Fitting a Minibinder to an Arginine-Rich Surface

How does a small protein grip a surface made largely of loops and charged side chains? At this site arginines lie beside aspartates, with histidines, methionines and aromatic rings among them. A binder has to cover the nonpolar parts while compensating any polar group that it takes out of water.

The target is a protein kinase A anchor protein nuclear localisation signal domain-containing protein from Pseudomonadota, possibly just one domain of it: MTDTSARPSLQAHYDTMWEHAFGAIARGDVDCDTRLAAGPDPRRGISLIARPCPSLQARFDGLLDCLAGAEPRQYRYPAADMHMTILSLLTAGAGVAIHPALVDDYLAAARAAVDGIEAIGIDFGGIALSRGAVMARGIARGPALEILRERLRTALRERGLDGALDRRYRLVTAHMTLFRFTEPLRDAARFAALLDALRDEPLGVMRIEQAELVVNDWYMSSHSLVRVAALPLAGPQRDASFHGRPLPDTEA

We start from a three-helix minibinder of 64 residues: SAKEFGVDPEKFERAFDKFVKKYAKHGLDAAQKAFKGIAKDEGLDPDKAFKYLEYYQLELEARD

Co-folded model of the target and the binder:
């Protein structure tokens, strides 16, 4: 028996999301994102993210081929835009100038938080659903992701940068959004049957060996993304010949 | 949706706005402990509203 009575497990969170979203999707009751169709997103924020490697991108593209085959007019994320959000440090908003000095402050916090965190493994054992999206369902191996998120929150708080942090919810998932609804479903029953068949389809493992600090729009669109820095994580100890680990500030 | 949980959407929106302010000022634990009272003051069934809050926050996370 686990000692998690105060907070549900991550799998329980995903199961709750499925329970409510699957039935809605099957009825065609989806939330359509109207901003993706309206042109470039003007919102800007600051986030720490991780990117899937090319082989994992290809695995996700295979899943997306299936989804887009059933629903070709919905939004599938381009491989270049695929990401897992480690933490949204400054929530993306319209009309806010993000000054270079502010970015430097966030970078200092991110460097402090990442220092000494070992590479993070994420198992993608299937998909998860919301009424607006289909996601790769990630479960972190061990505590490193949770520790990194808490160190980020602490580093931001200590620097007085936590005003936009955790305003509406606290990020607990390790998901990657792959597919967003942008218009009514063409065949909701067929699409729901496809989702049910794919629910526990293994999608692979992500090994996060670096985080990226970015200035981003809401969708992490490569067209508008500014890569501020790559922040390497600590690798597991290997033989004595291991060298060449990037210095934290070489990308700034 | 809110109606599937037996929760009036407009009353929940007002309760959630107050929850967000409490969260910003006093942290998540305090906001969660206060939410049933906030919901009751807005005319909601506090237990149903809290169950919907848990789902609603997951939907926000997934949408982001």
């Amino acid at each position: 028996m686990t000692d998690t009575s105060a907070r549900p497990s991550l799998q329980a969170h995903y199961d709750t999301m499925w329970e409510h979203a699957f039935g809605a999707i099957a009825r065609g009751d989806v939330d359509c994102d109207t901003r993706l169709a309206a042109g470039p997103d003007p919102r800007r924020g600051i986030s720490l993210i991780a990117r899937p490697c090319p082989s994992l991108q290809a695995r996700f593209d295979g899943l997306l081929d299936c989804l887009a085959g059933a629903e070709p007019r919905q939004y599938r994320y381009p491989a270049a835009d695929m990401h897992m959000t480690i933490l949204s440090l400054l929530t993306a908003g319209a009309g806010v100038a993000i000054h270079p000095a502010l970015v430097d402050d966030y970078l200092a916090a991110a460097r402090a938080a990442v220092d000494g965190i070992e590479a993070i493994g994420i198992d993608f054992g299937g998909i998860a659903l919301s009424r607006g999206a289909v996601m790769a369902r990630g479960i972190a191996r061990g505590p490193a992701l949770e520790i990194l998120r808490e160190r980020l929150r602490t580093a931001l708080r200590e620097r007085g940068l936590d005003g936009a942090l955790d305003r509406r919810y606290r990020l607990v998932t390790a998901h990657m959004t792959l597919f967003r609804f942008t218009e009514p479903l063409r065949d909701a029953a067929r699409f729901a049957a496809l989702l049910d068949a794919l629910r526990d389809e293994p999608l692979g493992v992500m090994r996060i060996e670096q985080a990226e600090l970015v200035v981003n729009d809401w969708y992490m669109s490569s067209h508008s993304l500014v890569r501020v820095a790559a922040l390497p994580l600590a690798g597991p100890q290997r033989d004595a010949s291991f060298h060449g680990r990037p210095l934290p500030d070489t990308e700034a | 949706s809110a109606k599937e949980f037996g929760v009036d959407p407009e009353k929940f929106e007002r309760a959630f706005d107050k929850f967000v302010k409490k969260y910003a000022k006093h942290g998540l634990d305090a906001a969660q402990k206060a939410f049933k009272g906030i919901a009751k003051d807005e005319g909601l069934d506090p237990d149903k509203a809290f169950k919907y809050l848990e789902y609603y926050q997951l939907e926000l996370e997934a949408r982001d």

Every structure and every effect on binding here is computed, not measured. Each variant is made from, and compared with, the best design so far, which we call the incumbent.

We begin with F5L+L60I, which is predicted to be damaging. In the starting binder, the loop residue Phe5 rests against the target's His20, and Leu60 in the third helix lies against the target's Arg168 and Tyr169. The variant cannot be placed on the target with confidence, so we can neither describe its contacts nor say which replacement is responsible. We keep the starting design.

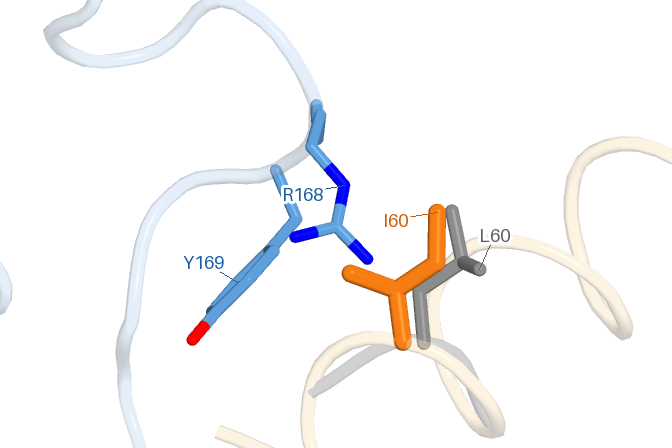
L60I beside target Arg168 and Tyr169, with the old side chain in gray, the new one in orange and target residues in blue. Dashes in these pictures mark polar contacts in a single prediction; the discussion ignores those that don't recur across predictions.

Y23A+F50Q is predicted to be strongly advantageous. Tyr23, in the binder's first helix, hydrogen-bonds to the backbone of target Asp166 and contacts that residue, Arg167 and Tyr169. Alanine keeps only Arg167, but the binder's Leu28 now settles against Asp166 and Tyr169, so removing the ring may let this target loop fit more closely. Position 50, in the third helix, has no lasting target contact before or after, though it could act through the fold. We cannot divide the credit, and both replacements go forward.

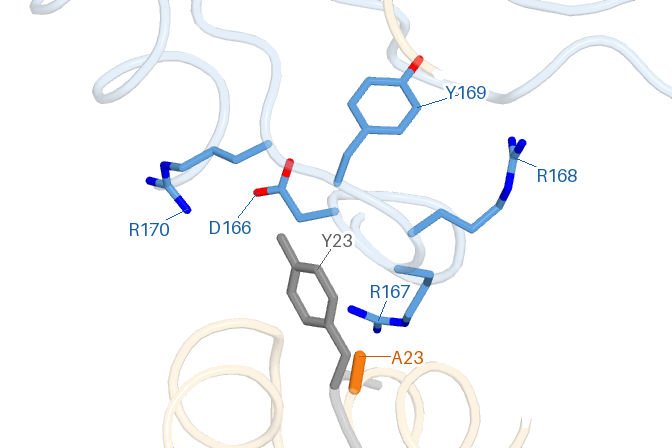
Y23A with the target loop from Asp166 to Arg170.

For D64E, the predicted effect is advantageous. The binder's terminal aspartate forms a salt bridge with target Arg168, hydrogen-bonds to Tyr169 and touches Trp218. Glutamate, one methylene longer, keeps the Tyr169 bond and trades the other partners for Leu171 and Thr85, bonding to the latter through its backbone. Nearby, binder Glu61 gains a hydrogen bond to target His13, and the backbone of binder Ala62 gains one to His175. The whole terminus seems better seated, and this variant becomes the incumbent.

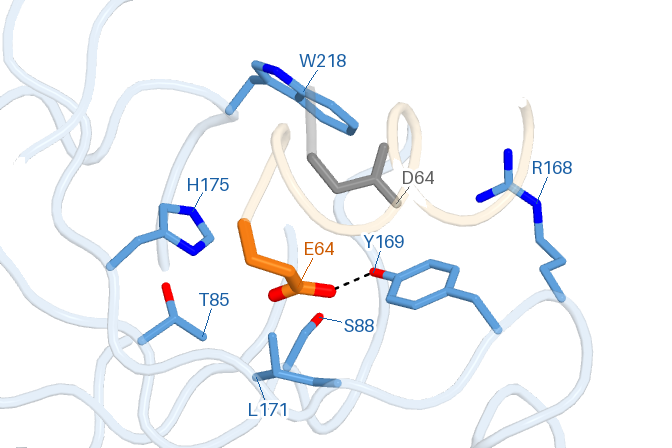
D64E among target Thr85, Arg168, Tyr169, Leu171 and Trp218.

L28K is predicted to be severely damaging. Leu28, in the binder's second helix, nestles against target Tyr169 and Arg170, whereas lysine only grazes Asp166 and Arg170. The binder's backbone bonds to target Thr85 and His175 also disappear. The likely problem is that a nonpolar contact has been exchanged for a positive charge beside an arginine. Leucine stays.

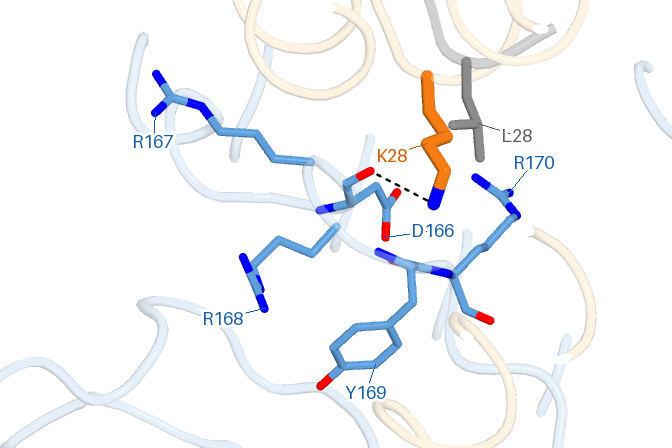
L28K near target Asp166, Tyr169 and Arg170.

At the binder's amino terminus, S1Y is predicted to be damaging. Serine scarcely reaches target Arg131, while tyrosine lies against both Arg131 and Asp31 and hydrogen-bonds to the aspartate. These added contacts do not explain the result, and the incumbent stands.

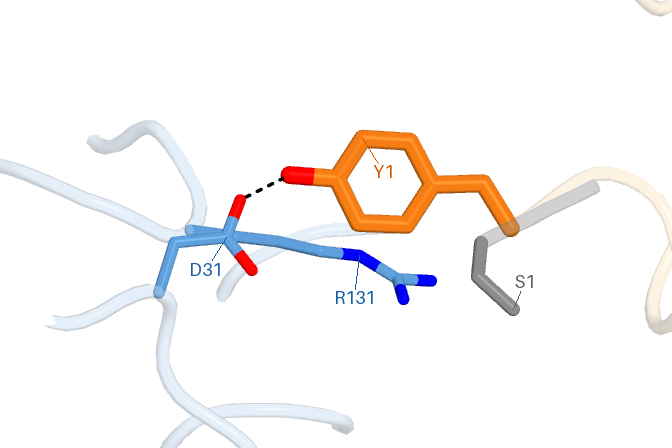
S1Y with target Asp31 and Arg131.

The pair S1Y+E59N also comes out as damaging in the prediction. This time Tyr1 hydrogen-bonds to target Arg131. Glu59, in the binder's third helix, sits against target Ser130 and Arg131 and bonds to the Arg131 backbone, but the shorter asparagine only brushes them. Binder Tyr55 loses Arg131 too. Lost reach may matter, but S1Y is unfavorable alone, so we cannot assign a cost to E59N. Neither is kept.

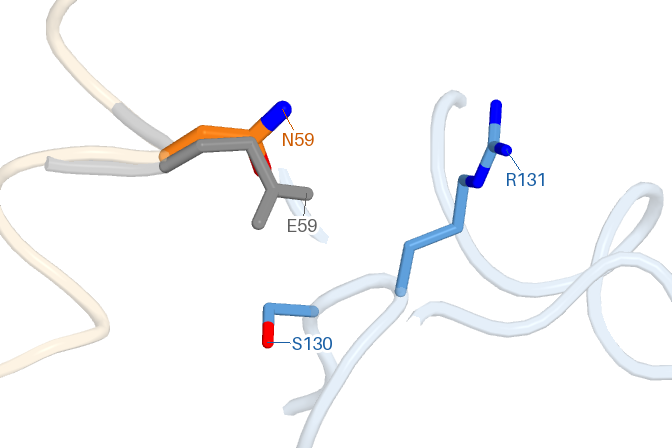
E59N beside target Ser130 and Arg131.

E4N+R63V is predicted to be damaging. The binder's loop residue Glu4 forms salt bridges with target Arg27 and Arg131, which neutral asparagine cannot replace. At the end of the third helix, Arg63 leans on target Trp218, while valine bonds to it through the backbone. Binder Glu64 also shifts from target Thr85 and Leu171 toward Arg168 and Trp218. Either the lost charge pairing or the rearranged terminus could be responsible, and we set the variant aside.

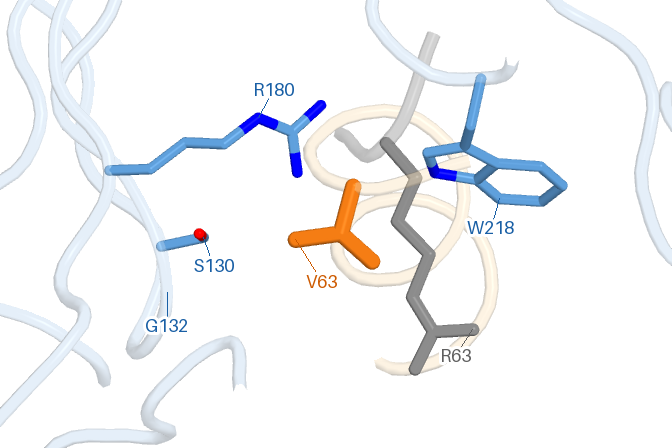
R63V with target Ser130, Arg180 and Trp218.

With L58M, the prediction is advantageous. This third-helix position faces His13, Thr16 and Met17 on a target helix, and both side chains touch those same residues. Unbranched, flexible methionine may follow that surface more closely, although the contacts alone do not show why it is favored. The salt bridge from binder Glu4 to target Arg131 is lost, yet Met58 joins the incumbent.

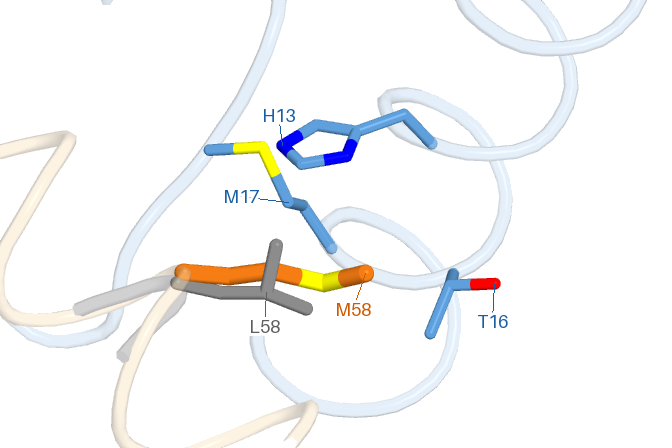
L58M against target His13, Thr16 and Met17.

E59D+L60F is predicted to be severely damaging. Aspartate at binder position 59 remains close to the like charge of target Asp31, but gives up glutamate's contacts with Ser130 and Arg131, including the bond to the backbone. It appears to keep the cost of the charge without the benefit of the reach. Phe60 touches target Arg168 and Tyr169 as leucine does, though its bulk could contribute. Both replacements are dropped.

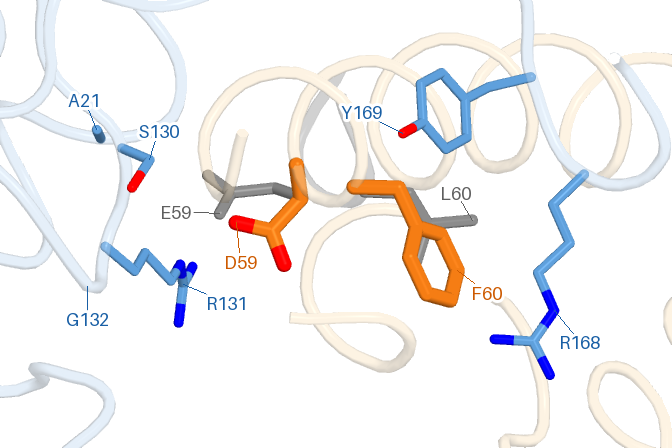
E59D+L60F near target Ser130, Arg131, Arg168 and Tyr169.

A62S is predicted to be tolerated, with essentially no change. Ala62, in the binder's third helix, rests on target Met135. Serine preserves that contact and adds hydrogen bonds to Ser130 and, through its backbone, His175. The new bonds may only repay the cost of taking a hydroxyl out of water. The incumbent keeps alanine.

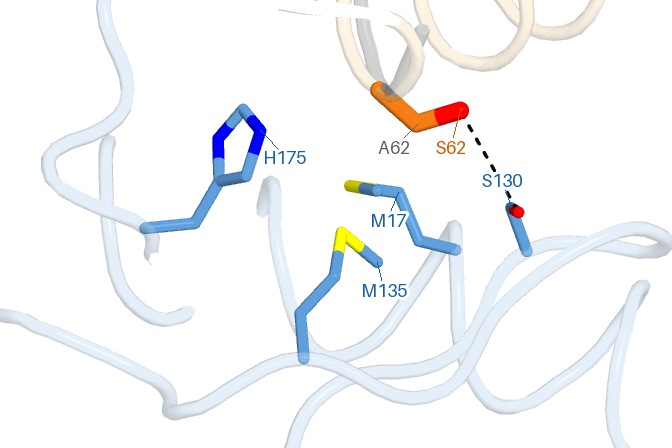
A62S among target Ser130, Met135 and His175.

In the binder's first helix, F16V+F19L is likewise predicted to be tolerated, leaving things about level. Phe16 lies along target Arg168, which valine hardly reaches, and position 19 only skims Arg167 and Arg168 with either side chain. Binder Val20 now meets both arginines, perhaps making up for the missing ring. With no clear gain, the pair is not carried forward.

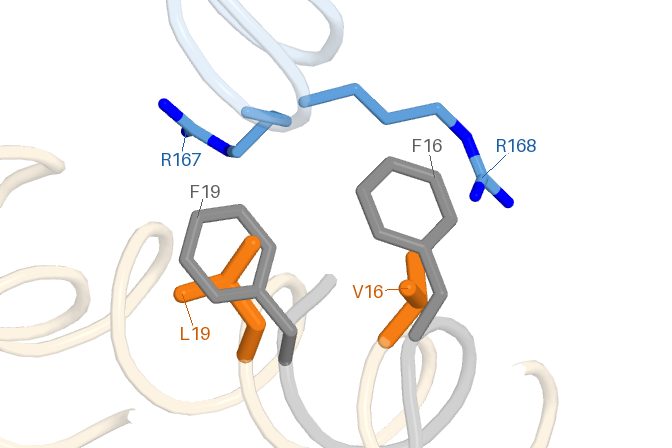
F16V+F19L beside target Arg167 and Arg168.

F16Y is predicted to be damaging. The binder's ring still lies on target Arg168, and the added hydroxyl hydrogen-bonds to that residue's backbone. The contacts offer no clear explanation. One possibility is that a polar tip fits poorly where binder Gln57 already bonds to the same backbone. Phenylalanine remains.

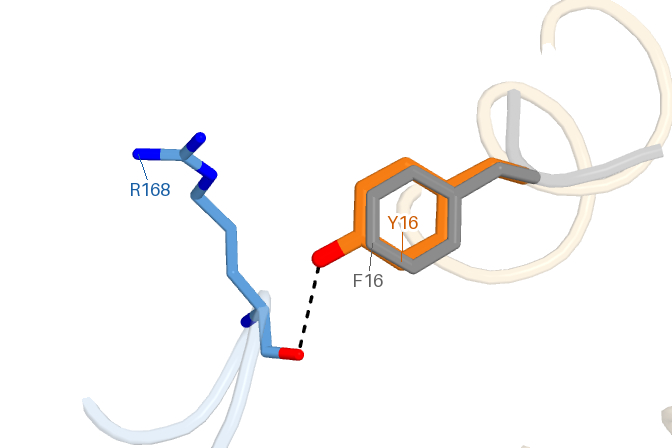
F16Y against target Arg168.

For F16Y+L60M, the predicted outcome is again damaging. Tyr16 makes the same bond to the target backbone, and Met60 retains leucine's partners, target Arg168 and Tyr169. Methionine does not rescue the tyrosine variant, but that tells us little about its effect alone. The incumbent is unchanged.

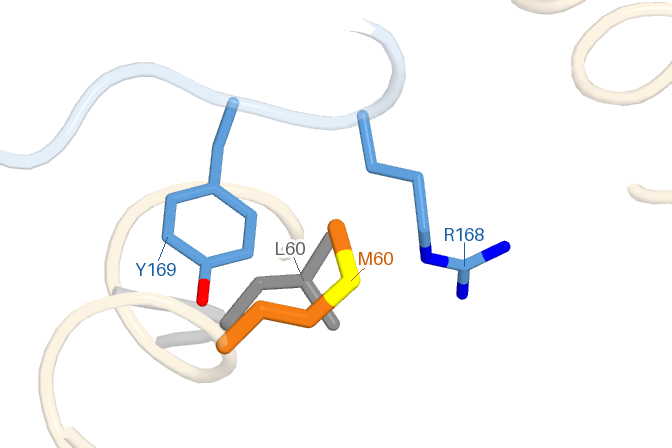
L60M with target Arg168 and Tyr169.

The charge reversal E61K is predicted to be severely damaging. From the binder's third helix, Glu61 hydrogen-bonds to target His13 and Thr173 and to the backbone of Val172 and Thr173. Lysine still lies against Tyr169 and Leu171 but loses all those bonds, and new ones from the binder's backbone fail to compensate. A carboxylate can accept hydrogen bonds from backbone amides and an ammonium group cannot, which probably explains why glutamate stays.

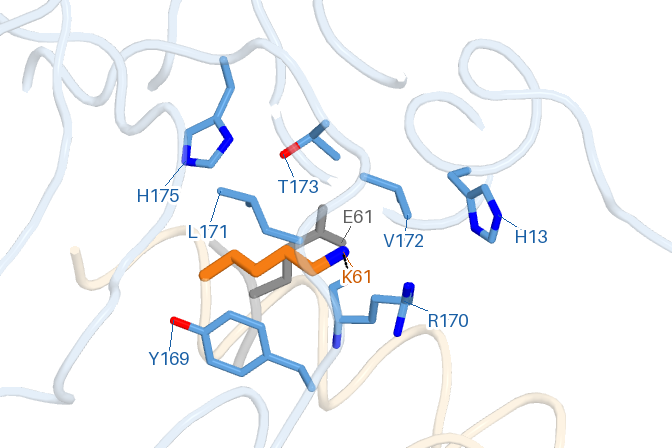
E61K among target His13, Tyr169, Leu171, Val172 and Thr173.

E64Y comes out as damaging in the prediction. In the present incumbent, the binder's Glu64 is only in glancing contact with target His83, Thr85, His175 and Thr177, looser than when it was introduced. Tyrosine lies against target Ser88 and Trp218 and bonds to the backbone of Ala92. The ring may draw the terminus into a less suitable position, but the contacts leave the cause open. We retain glutamate.

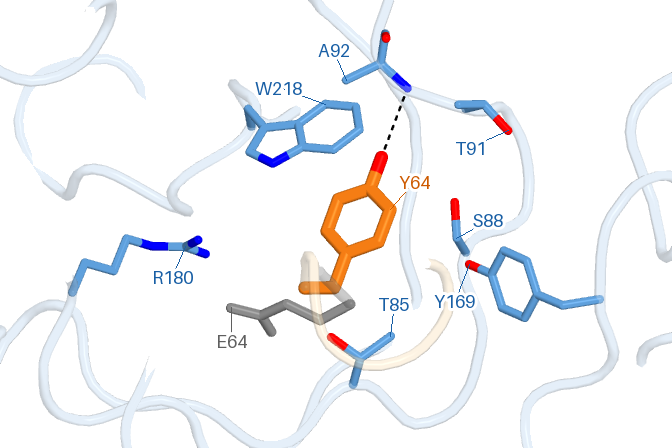
E64Y near target Thr85, Ser88, Ala92 and Trp218.

F5I+L60A is predicted to be damaging. Isoleucine at binder position 5 loses phenylalanine's contact with target His20 and finds no stable substitute. Alanine at position 60 still touches target Tyr169 but no longer reaches Arg168, which gains a hydrogen bond from binder Tyr56. Both replacements remove nonpolar contact, so either could account for the loss, and neither is adopted.

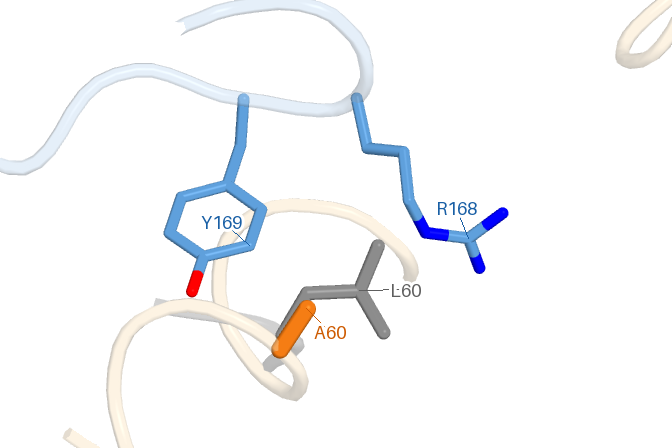
L60A beside target Arg168 and Tyr169.

The best design overall carries Y23A+F50Q+L58M+D64E. It is predicted to be strongly advantageous relative to the start, and its interface is modelled with confidence.

Its sequence is: SAKEFGVDPEKFERAFDKFVKKAAKHGLDAAQKAFKGIAKDEGLDPDKAQKYLEYYQMELEARE

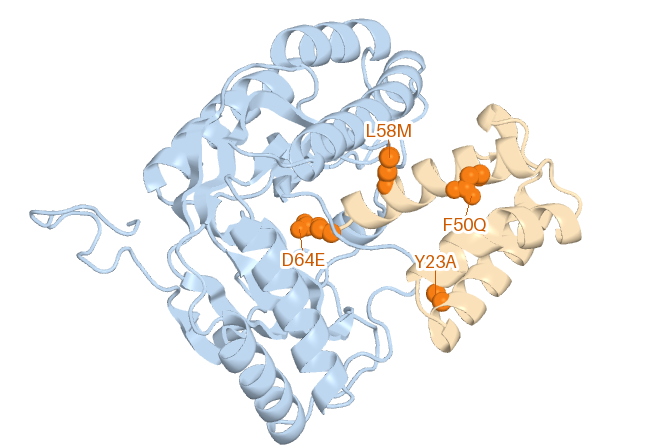
The final complex, with the target in pale blue, the binder in pale orange and the side chains of Y23A+F50Q+L58M+D64E as orange spheres.

So what does this target want? The predictions favor a third helix whose polar side chains reach the target's backbone. The clearest case is the binder's Glu61, with its carboxylate at target Val172 and Thr173. Binder Gln57 and Glu59 bond similarly to target Arg168 and Arg131, though neither is tested alone. Methionine is favored over leucine at position 58, a small side chain suits position 62, and glutamate is preferred to aspartate or tyrosine at position 64.

Along the target loop from Asp166 to Arg170, the predictions favor nonpolar cover from the binder: Leu28, a small Ala23 (seen only together with Gln50), and Phe16 or the Val16 and Leu19 pair. The binder's Glu4, Phe5, Leu60 and Arg63 are also worth retaining, although that evidence comes only from paired replacements.

The predictions argue against lysine at binder positions 28 and 61, against tyrosine at 1, 16 and 64 and, less certainly, against shortening Glu59. They also caution against choosing a side chain just because it adds a hydrogen bond, since on this surface an extra bond often brings no gain in predicted binding.